The target is a GNAT family N-acetyltransferase from Streptomyces.

Target sequence: MTETTAVPAPRAVPADTGPTDGGGPSPTPTPALLTPGEAARALTDAPVRLTRGFLGLDPVTRNTALLARQITDREIRVTRYDRALLGYTVNPLQPRQVMVATTSTDPAPLEALLDFLAVYQRATSFVAEVPDGSPVLTALEGCGFIPGGILRGHLFHTGRYRDVLVLHTDREG

Starting minibinder: MEEEEALRLLREALQNFPPEVEDLSEFYNLIKRLAKVAAKSPEVEEIFREAFEKHRKDSIRVFLASHIYRFWRERLRR

Predicted starting complex, target first:
Amino acid sequence: MTETTAVPAPRAVPADTGPTDGGGPSPTPTPALLTPGEAARALTDAPVRLTRGFLGLDPVTRNTALLARQITDREIRVTRYDRALLGYTVNPLQPRQVMVATTSTDPAPLEALLDFLAVYQRATSFVAEVPDGSPVLTALEGCGFIPGGILRGHLFHTGRYRDVLVLHTDREG
Amino acid sequence: MEEEEALRLLREALQNFPPEVEDLSEFYNLIKRLAKVAAKSPEVEEIFREAFEKHRKDSIRVFLASHIYRFWRERLRR
Repeated sequence: MTETTAVPAPRAVPADTGPTDGGGPSPTPTPALLTPGEAARALTDAPVRLTRGFLGLDPVTRNTALLARQITDREIRVTRYDRALLGYTVNPLQPRQVMVATTSTDPAPLEALLDFLAVYQRATSFVAEVPDGSPVLTALEGCGFIPGGILRGHLFHTGRYRDVLVLHTDREG
Repeated sequence: MEEEEALRLLREALQNFPPEVEDLSEFYNLIKRLAKVAAKSPEVEEIFREAFEKHRKDSIRVFLASHIYRFWRERLRR
């Protein structure tokens, strides 16, 4: 007979009881949130060229306790989507604006995060900072981010100052 | 520079964002310096809140002010 035990996996999606609120969660996989400690370790273990400046953090210090505290104090949320680390933090004084970051050059994980935030956080304004020359700029551009300005010499690393690009995109609901 | 003057200049700078320019560094550094001088004042949060309300459609400058507000709250206020 059927091993119906295979059914339990989708029980968390009891659509049978769900409200009709726009199909509930996004059709894309809901990203699993890391604890601050898990996020700090993941950022420290990832390639520096992809994590430098992630949401204003400095994983180069490799001080995971400090990173975890900063993640907590700044109310940063970090998640994985496939092989990417994604993060966001809500502007405490403008709740419709969210700062985002990715460690991937692929726009798809970041696009999924933006869709999630637009629905569940009701975000309409997205901002990102990336060091000049960062490979993740490709993902931001693929999600419709456009340049909004430059912070010259804002980031110091390996004996050199590096400009930081500020980009933004709006998503109307 | 005295705390009261820094607060006045901080409010003025945040109420009168500079003209749209690609280089944001002078504005960013000015706001950061003023917030550092007035770091212990409880008025700093209200000054940022007033600016966010006035300029809420200027996503980049509100974001920059927000970044400095978070830095002040985390590092300078202590």

All structures and effects on binding described here come from computational prediction, with no laboratory measurement behind them.

## Variant 1: R56G

Binder R56 sits in a loop and only grazes target Q94. In the model, R56G appears inconsequential for binding. The glycine makes no lasting contact, and the pose shifts: binder helix 3 packs more against target L93 and Q94, while helix 4 loses contacts with S125, E129 and V166. These changes may cancel out. The starting design remains the baseline.

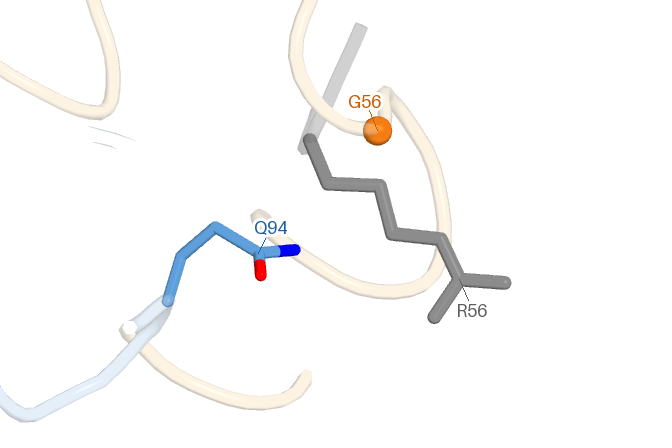
R56G beside target Q94, with the old side chain in gray, the new one in orange and target residues in blue. The close-ups each come from a single predicted structure, whose polar contacts are dashed; some don't hold up in repeat predictions, and the text doesn't count them.

## Variant 2: R56L/S59H/L64R/Y69K

Besides R56, this mutates three residues in binder helix 4. S59 hydrogen-bonds to target Q97 and S125, L64 brushes L151, and Y69 rests on L93. The variant is predicted to bind far less avidly than the baseline and is dropped. No reliable pose emerges, so the cause is unclear, though two new positive charges near target leucines could be costly.

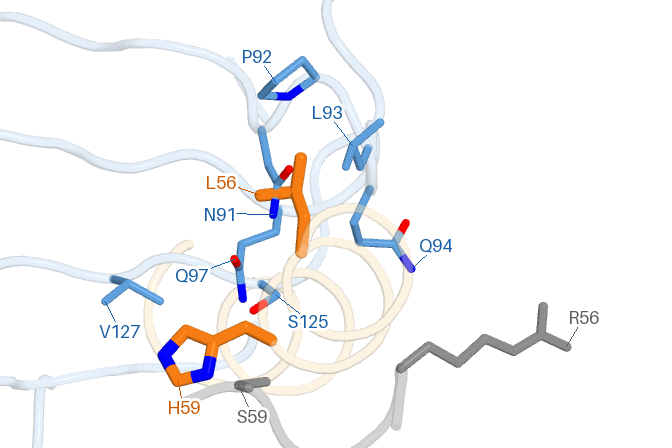
S59H and R56L overlaid on the earlier design's pose, near target Q94, Q97 and S125.

## Variant 3: D23E/L24R/F63L/L64F

Binder D23 salt-bridges target R152, L24 lies against G149, I150 and V166, F63 covers M99, V127, E129 and V166, and L64 skims L151. The computed call: binding is sharply down. The model again cannot place the binder with confidence. Charging position 24 while shrinking 63 plausibly undermines the hydrophobic contact with the target's strands. The baseline stays.

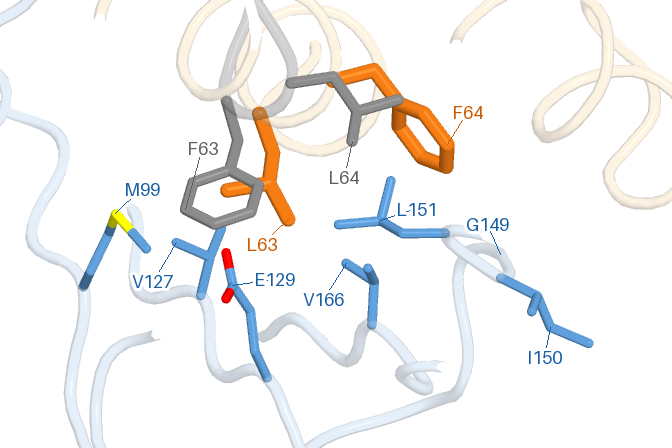
F63L and L64F near target M99, V127, L151 and V166.

## Variant 4: S25T/S59P/V62Q/F63W

Binder S25 hydrogen-bonds to the backbone of target R152. In helix 4, S59 bonds to Q97 and S125, V62 grazes N91 and Q97, and F63 lies across the strands. Calculations indicate that this set favors complex formation, and it becomes the baseline.

Binder W63 packs on target V127, E129, L151 and V166, hydrogen-bonds to E129 and makes a backbone bond to Q97. Q62 reaches Q94, T25 keeps its bond, and P59 holds Q97 but loses S125. Binder R70 also picks up the backbone of target V90. Tryptophan's broad ring and NH donor seem suited to a greasy patch containing a glutamate, but the four mutations share the credit.

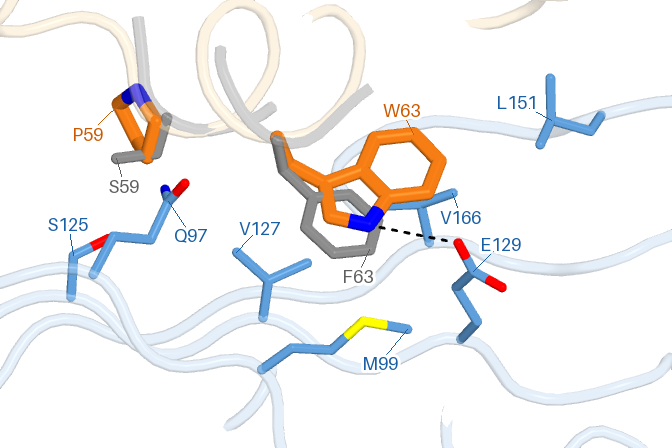
F63W and S59P among target Q97, S125, V127, E129 and L151.

## Variant 5: L24Y/Q62N/W63F/R70Y

Binder L24 touches target G149 and bonds backbone to backbone with I150. Q62 contacts Q94, W63 bonds to E129, and R70 bonds to V90 while packing on P92. With these mutations, predicted binding is worse, so none is kept. Y24 preserves the leucine's contacts, but the shorter N62 hardly reaches the target, and F63 and Y70 pack without their predecessors' hydrogen bonds. Losing those polar contacts is a likely cause.

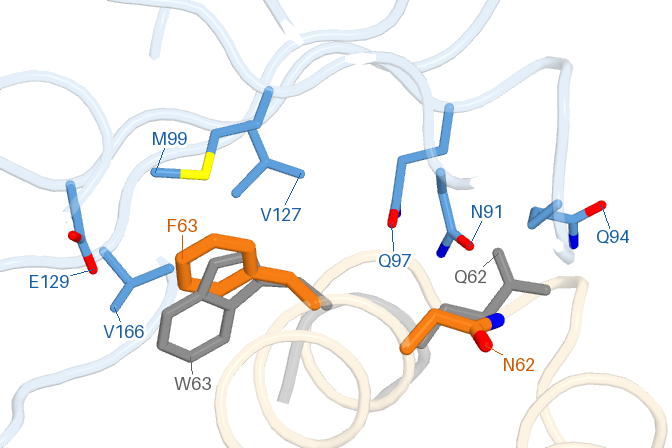
W63F and Q62N near target Q94, Q97, V127 and E129.

## Variant 6: L24I/R70G

Binder L24 lies on the target's G149–I150 strand, and R70 holds V90 and P92. L24I/R70G appears detrimental to predicted binding and is discarded. I24 keeps the backbone bond and trades G149 for L151, while G70 loses steady contact altogether. Glycine also tends to destabilize helices, making it the likelier culprit.

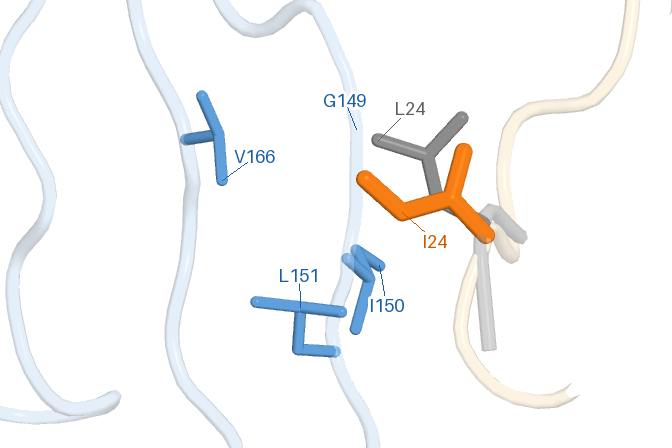
L24I beside target G149, I150 and L151.

## Variant 7: I60T/Q62Y

Binder I60 packs against target G148, V166 and H168, and Q62 against Q94. The variant is expected to bind less avidly than the baseline, which stays. Y62 adds packing on Q97 and a bond to the L93 backbone, but T60 loses H168, and binder W63 moves from E129 and V166 toward N91 and Q97. The new contacts apparently do not repay the loosened grip on the strands.

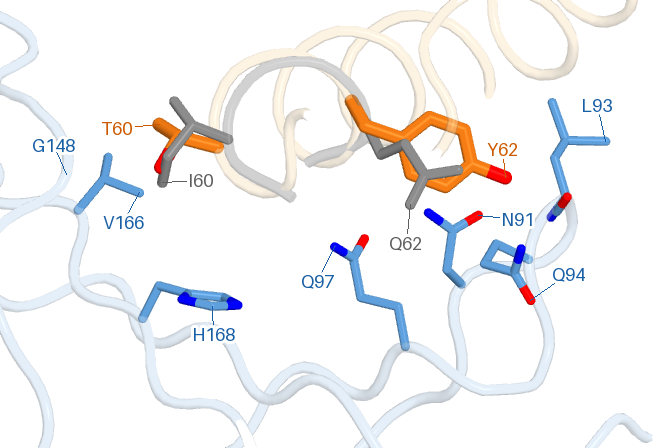
I60T and Q62Y near target L93, Q94, G148 and H168.

## Variant 8: F52V

F52, in binder helix 3, touches target loop residues N91 and L93. The model's call: binding is strongly up, and F52V enters the baseline. Valine keeps only the L93 contact, so no new interaction explains the gain. Perhaps the bulky ring crowds the loop and a smaller hydrophobe lets the binder seat better.

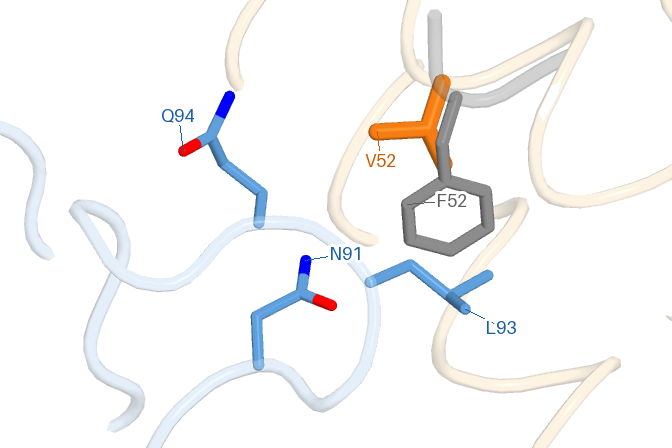
F52V facing target N91, L93 and Q94.

## Variant 9: A13G

A13, in binder helix 1, has no regular contact with the target. Calculations suggest that A13G is neutral toward complex formation. Glycine makes no contact either, as fits a position outside the interface, and it is not adopted.

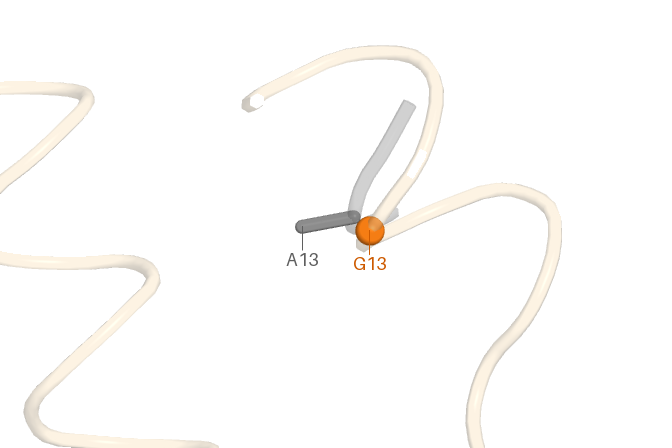
A13G, with no target residue close enough to show.

## Variant 10: D58N/H67K

Binder loop residue D58 has no stable target contact, while H67 in helix 4 hydrogen-bonds to target E129. With D58N/H67K, modelled binding is better, and both join the baseline. K67 salt-bridges E129, packs along L151 and H154, and hydrogen-bonds to H154, although binder W63 loses its contact with M99. Lysine's reach and charge probably drive the gain. N58 stays out of contact, but removing a negative charge could also contribute.

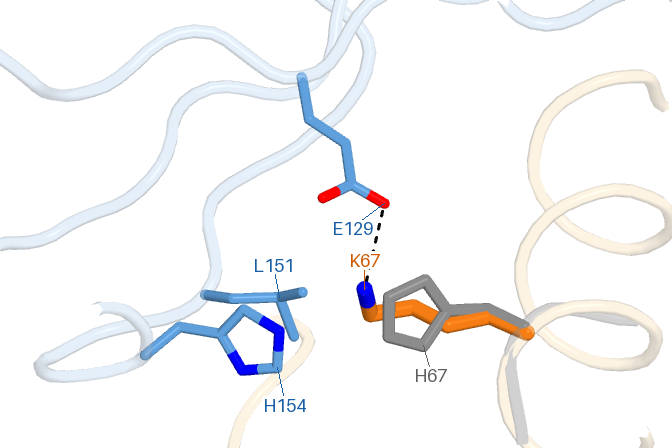
H67K with target E129, L151 and H154.

## Variant 11: D23E/R49K/I60L/Y69R

Binder D23 contacts target I150 and R152, R49 packs on L93, I60 on G148 and H168, and Y69 on P92 and L93. The combination appears highly detrimental to binding in the model and is dropped. L60 keeps its partners and E23 its salt bridge, but E23 loses I150, K49 scarcely touches L93, and R69 loses P92. The unmutated binder R70 also releases T89, V90 and P92, suggesting that the hold on this stretch depends on its neighbors.

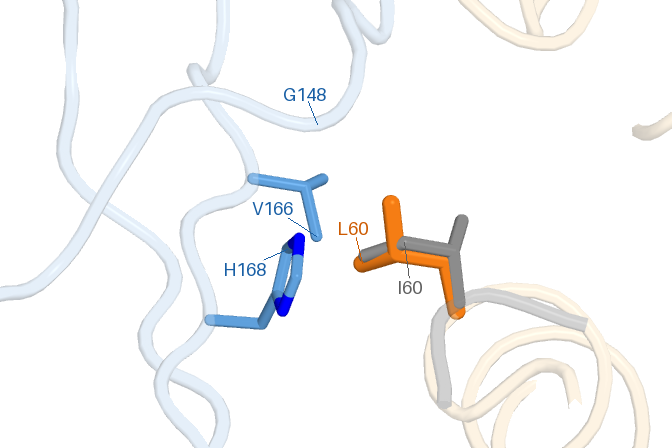
I60L near target G148, V166 and H168.

## Variant 12: R73K

R73, in binder helix 4, just brushes target P92. The R73K variant is predicted to bind about as well as the baseline, which is retained. Lysine keeps the charge and loses a contact that was probably too marginal to matter.

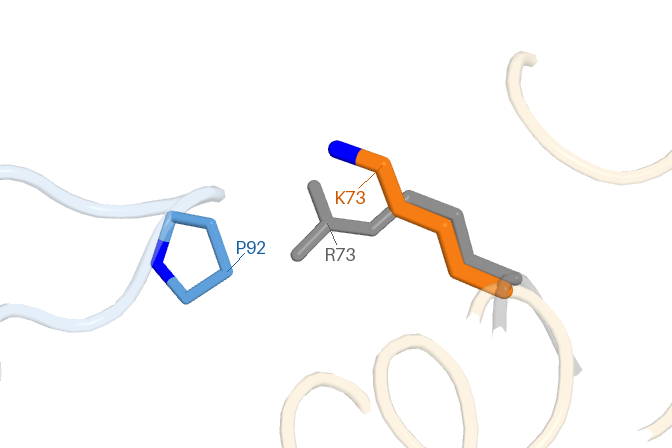
R73K near target P92.

## Variant 13: D23W/R70Y

Binder D23 packs on target I150 and salt-bridges R152, while R70 hydrogen-bonds to T89 and V90 and packs on P92. The prediction here: binding is steeply down, so the baseline stays. W23 finds no steady partner, and Y70 packs on target R74 and P92 without hydrogen bonding. Binder E22 and L24 also lose their backbone pairing with I150. New links from binder T25 to I150 and E26 to R152 seem insufficient to offset disruption in both regions.

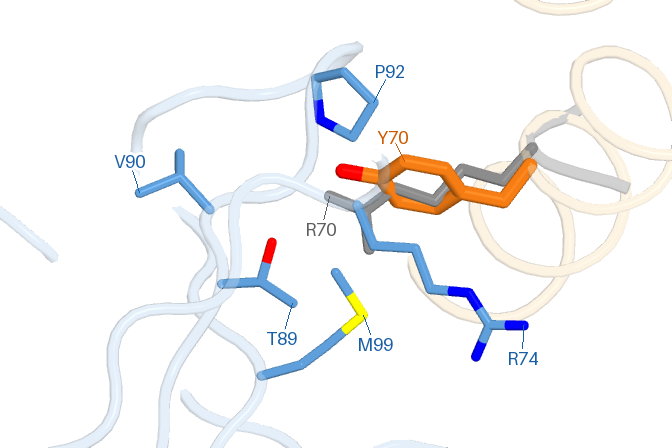
R70Y near target R74, T89, V90 and P92.

## Variant 14: A65I

A65 lies in binder helix 4 without consistently touching the target. Calculations indicate that A65I is neutral toward complex formation. The larger side chain only skims target L93, probably burying too little surface to help, and is not kept.

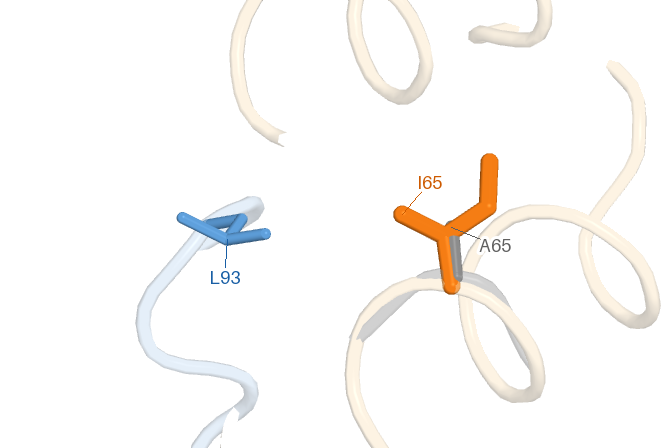
A65I near target L93.

## Variant 15: F27Y

F27, in binder helix 2, makes no persistent target contact. Under F27Y, predicted binding is essentially unaffected. The added hydroxyl finds no partner on the target, so the baseline stands.

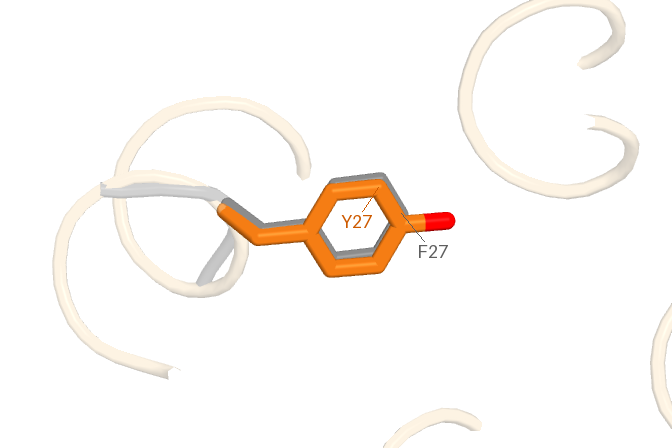
F27Y, with no target residue near enough to draw.

## What the predictions favor

The best design carries S25T/F52V/D58N/S59P/V62Q/F63W/H67K and is predicted to bind far better than the start, with a confidently modelled interface.

Final minibinder: MEEEEALRLLREALQNFPPEVEDLTEFYNLIKRLAKVAAKSPEVEEIFREAVEKHRKNPIRQWLASKIYRFWRERLRR

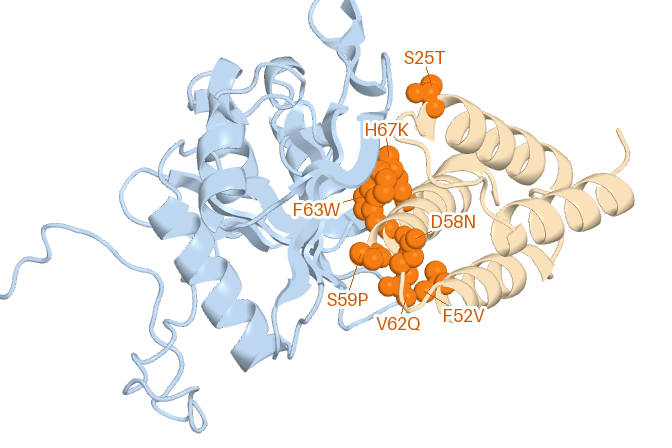
The final complex, with the target in pale blue, the binder in pale orange and side chains that differ from the start as orange spheres.

Along the target's G149–H154 stretch, the predictions favor backbone pairing of binder E22 and L24 with I150, an aspartate at 23 for R152, a small hydroxyl residue at 25, and Y28 against L151 and H154. On the adjacent strands, they favor hydrophobic I60 against G148 and H168, and tryptophan at 63 to cover V127 and V166 while bonding to E129. Lysine at 67 supplies the complementary charge to that glutamate.

Around target T89–L93, the preferred arrangement is a small hydrophobe at binder 52, packing from R49 and Y69, and arginine at 70 as a hydrogen-bond donor. Valine at 52 is the only gain isolated by a single mutation.

The models argue against phenylalanine at 52 and against disturbing D23, L24, I60, Y69 or R70, although those five are only ever mutated in combinations. The substitutions tried at peripheral positions 13, 27, 56, 65 and 73 offer no clear predicted benefit.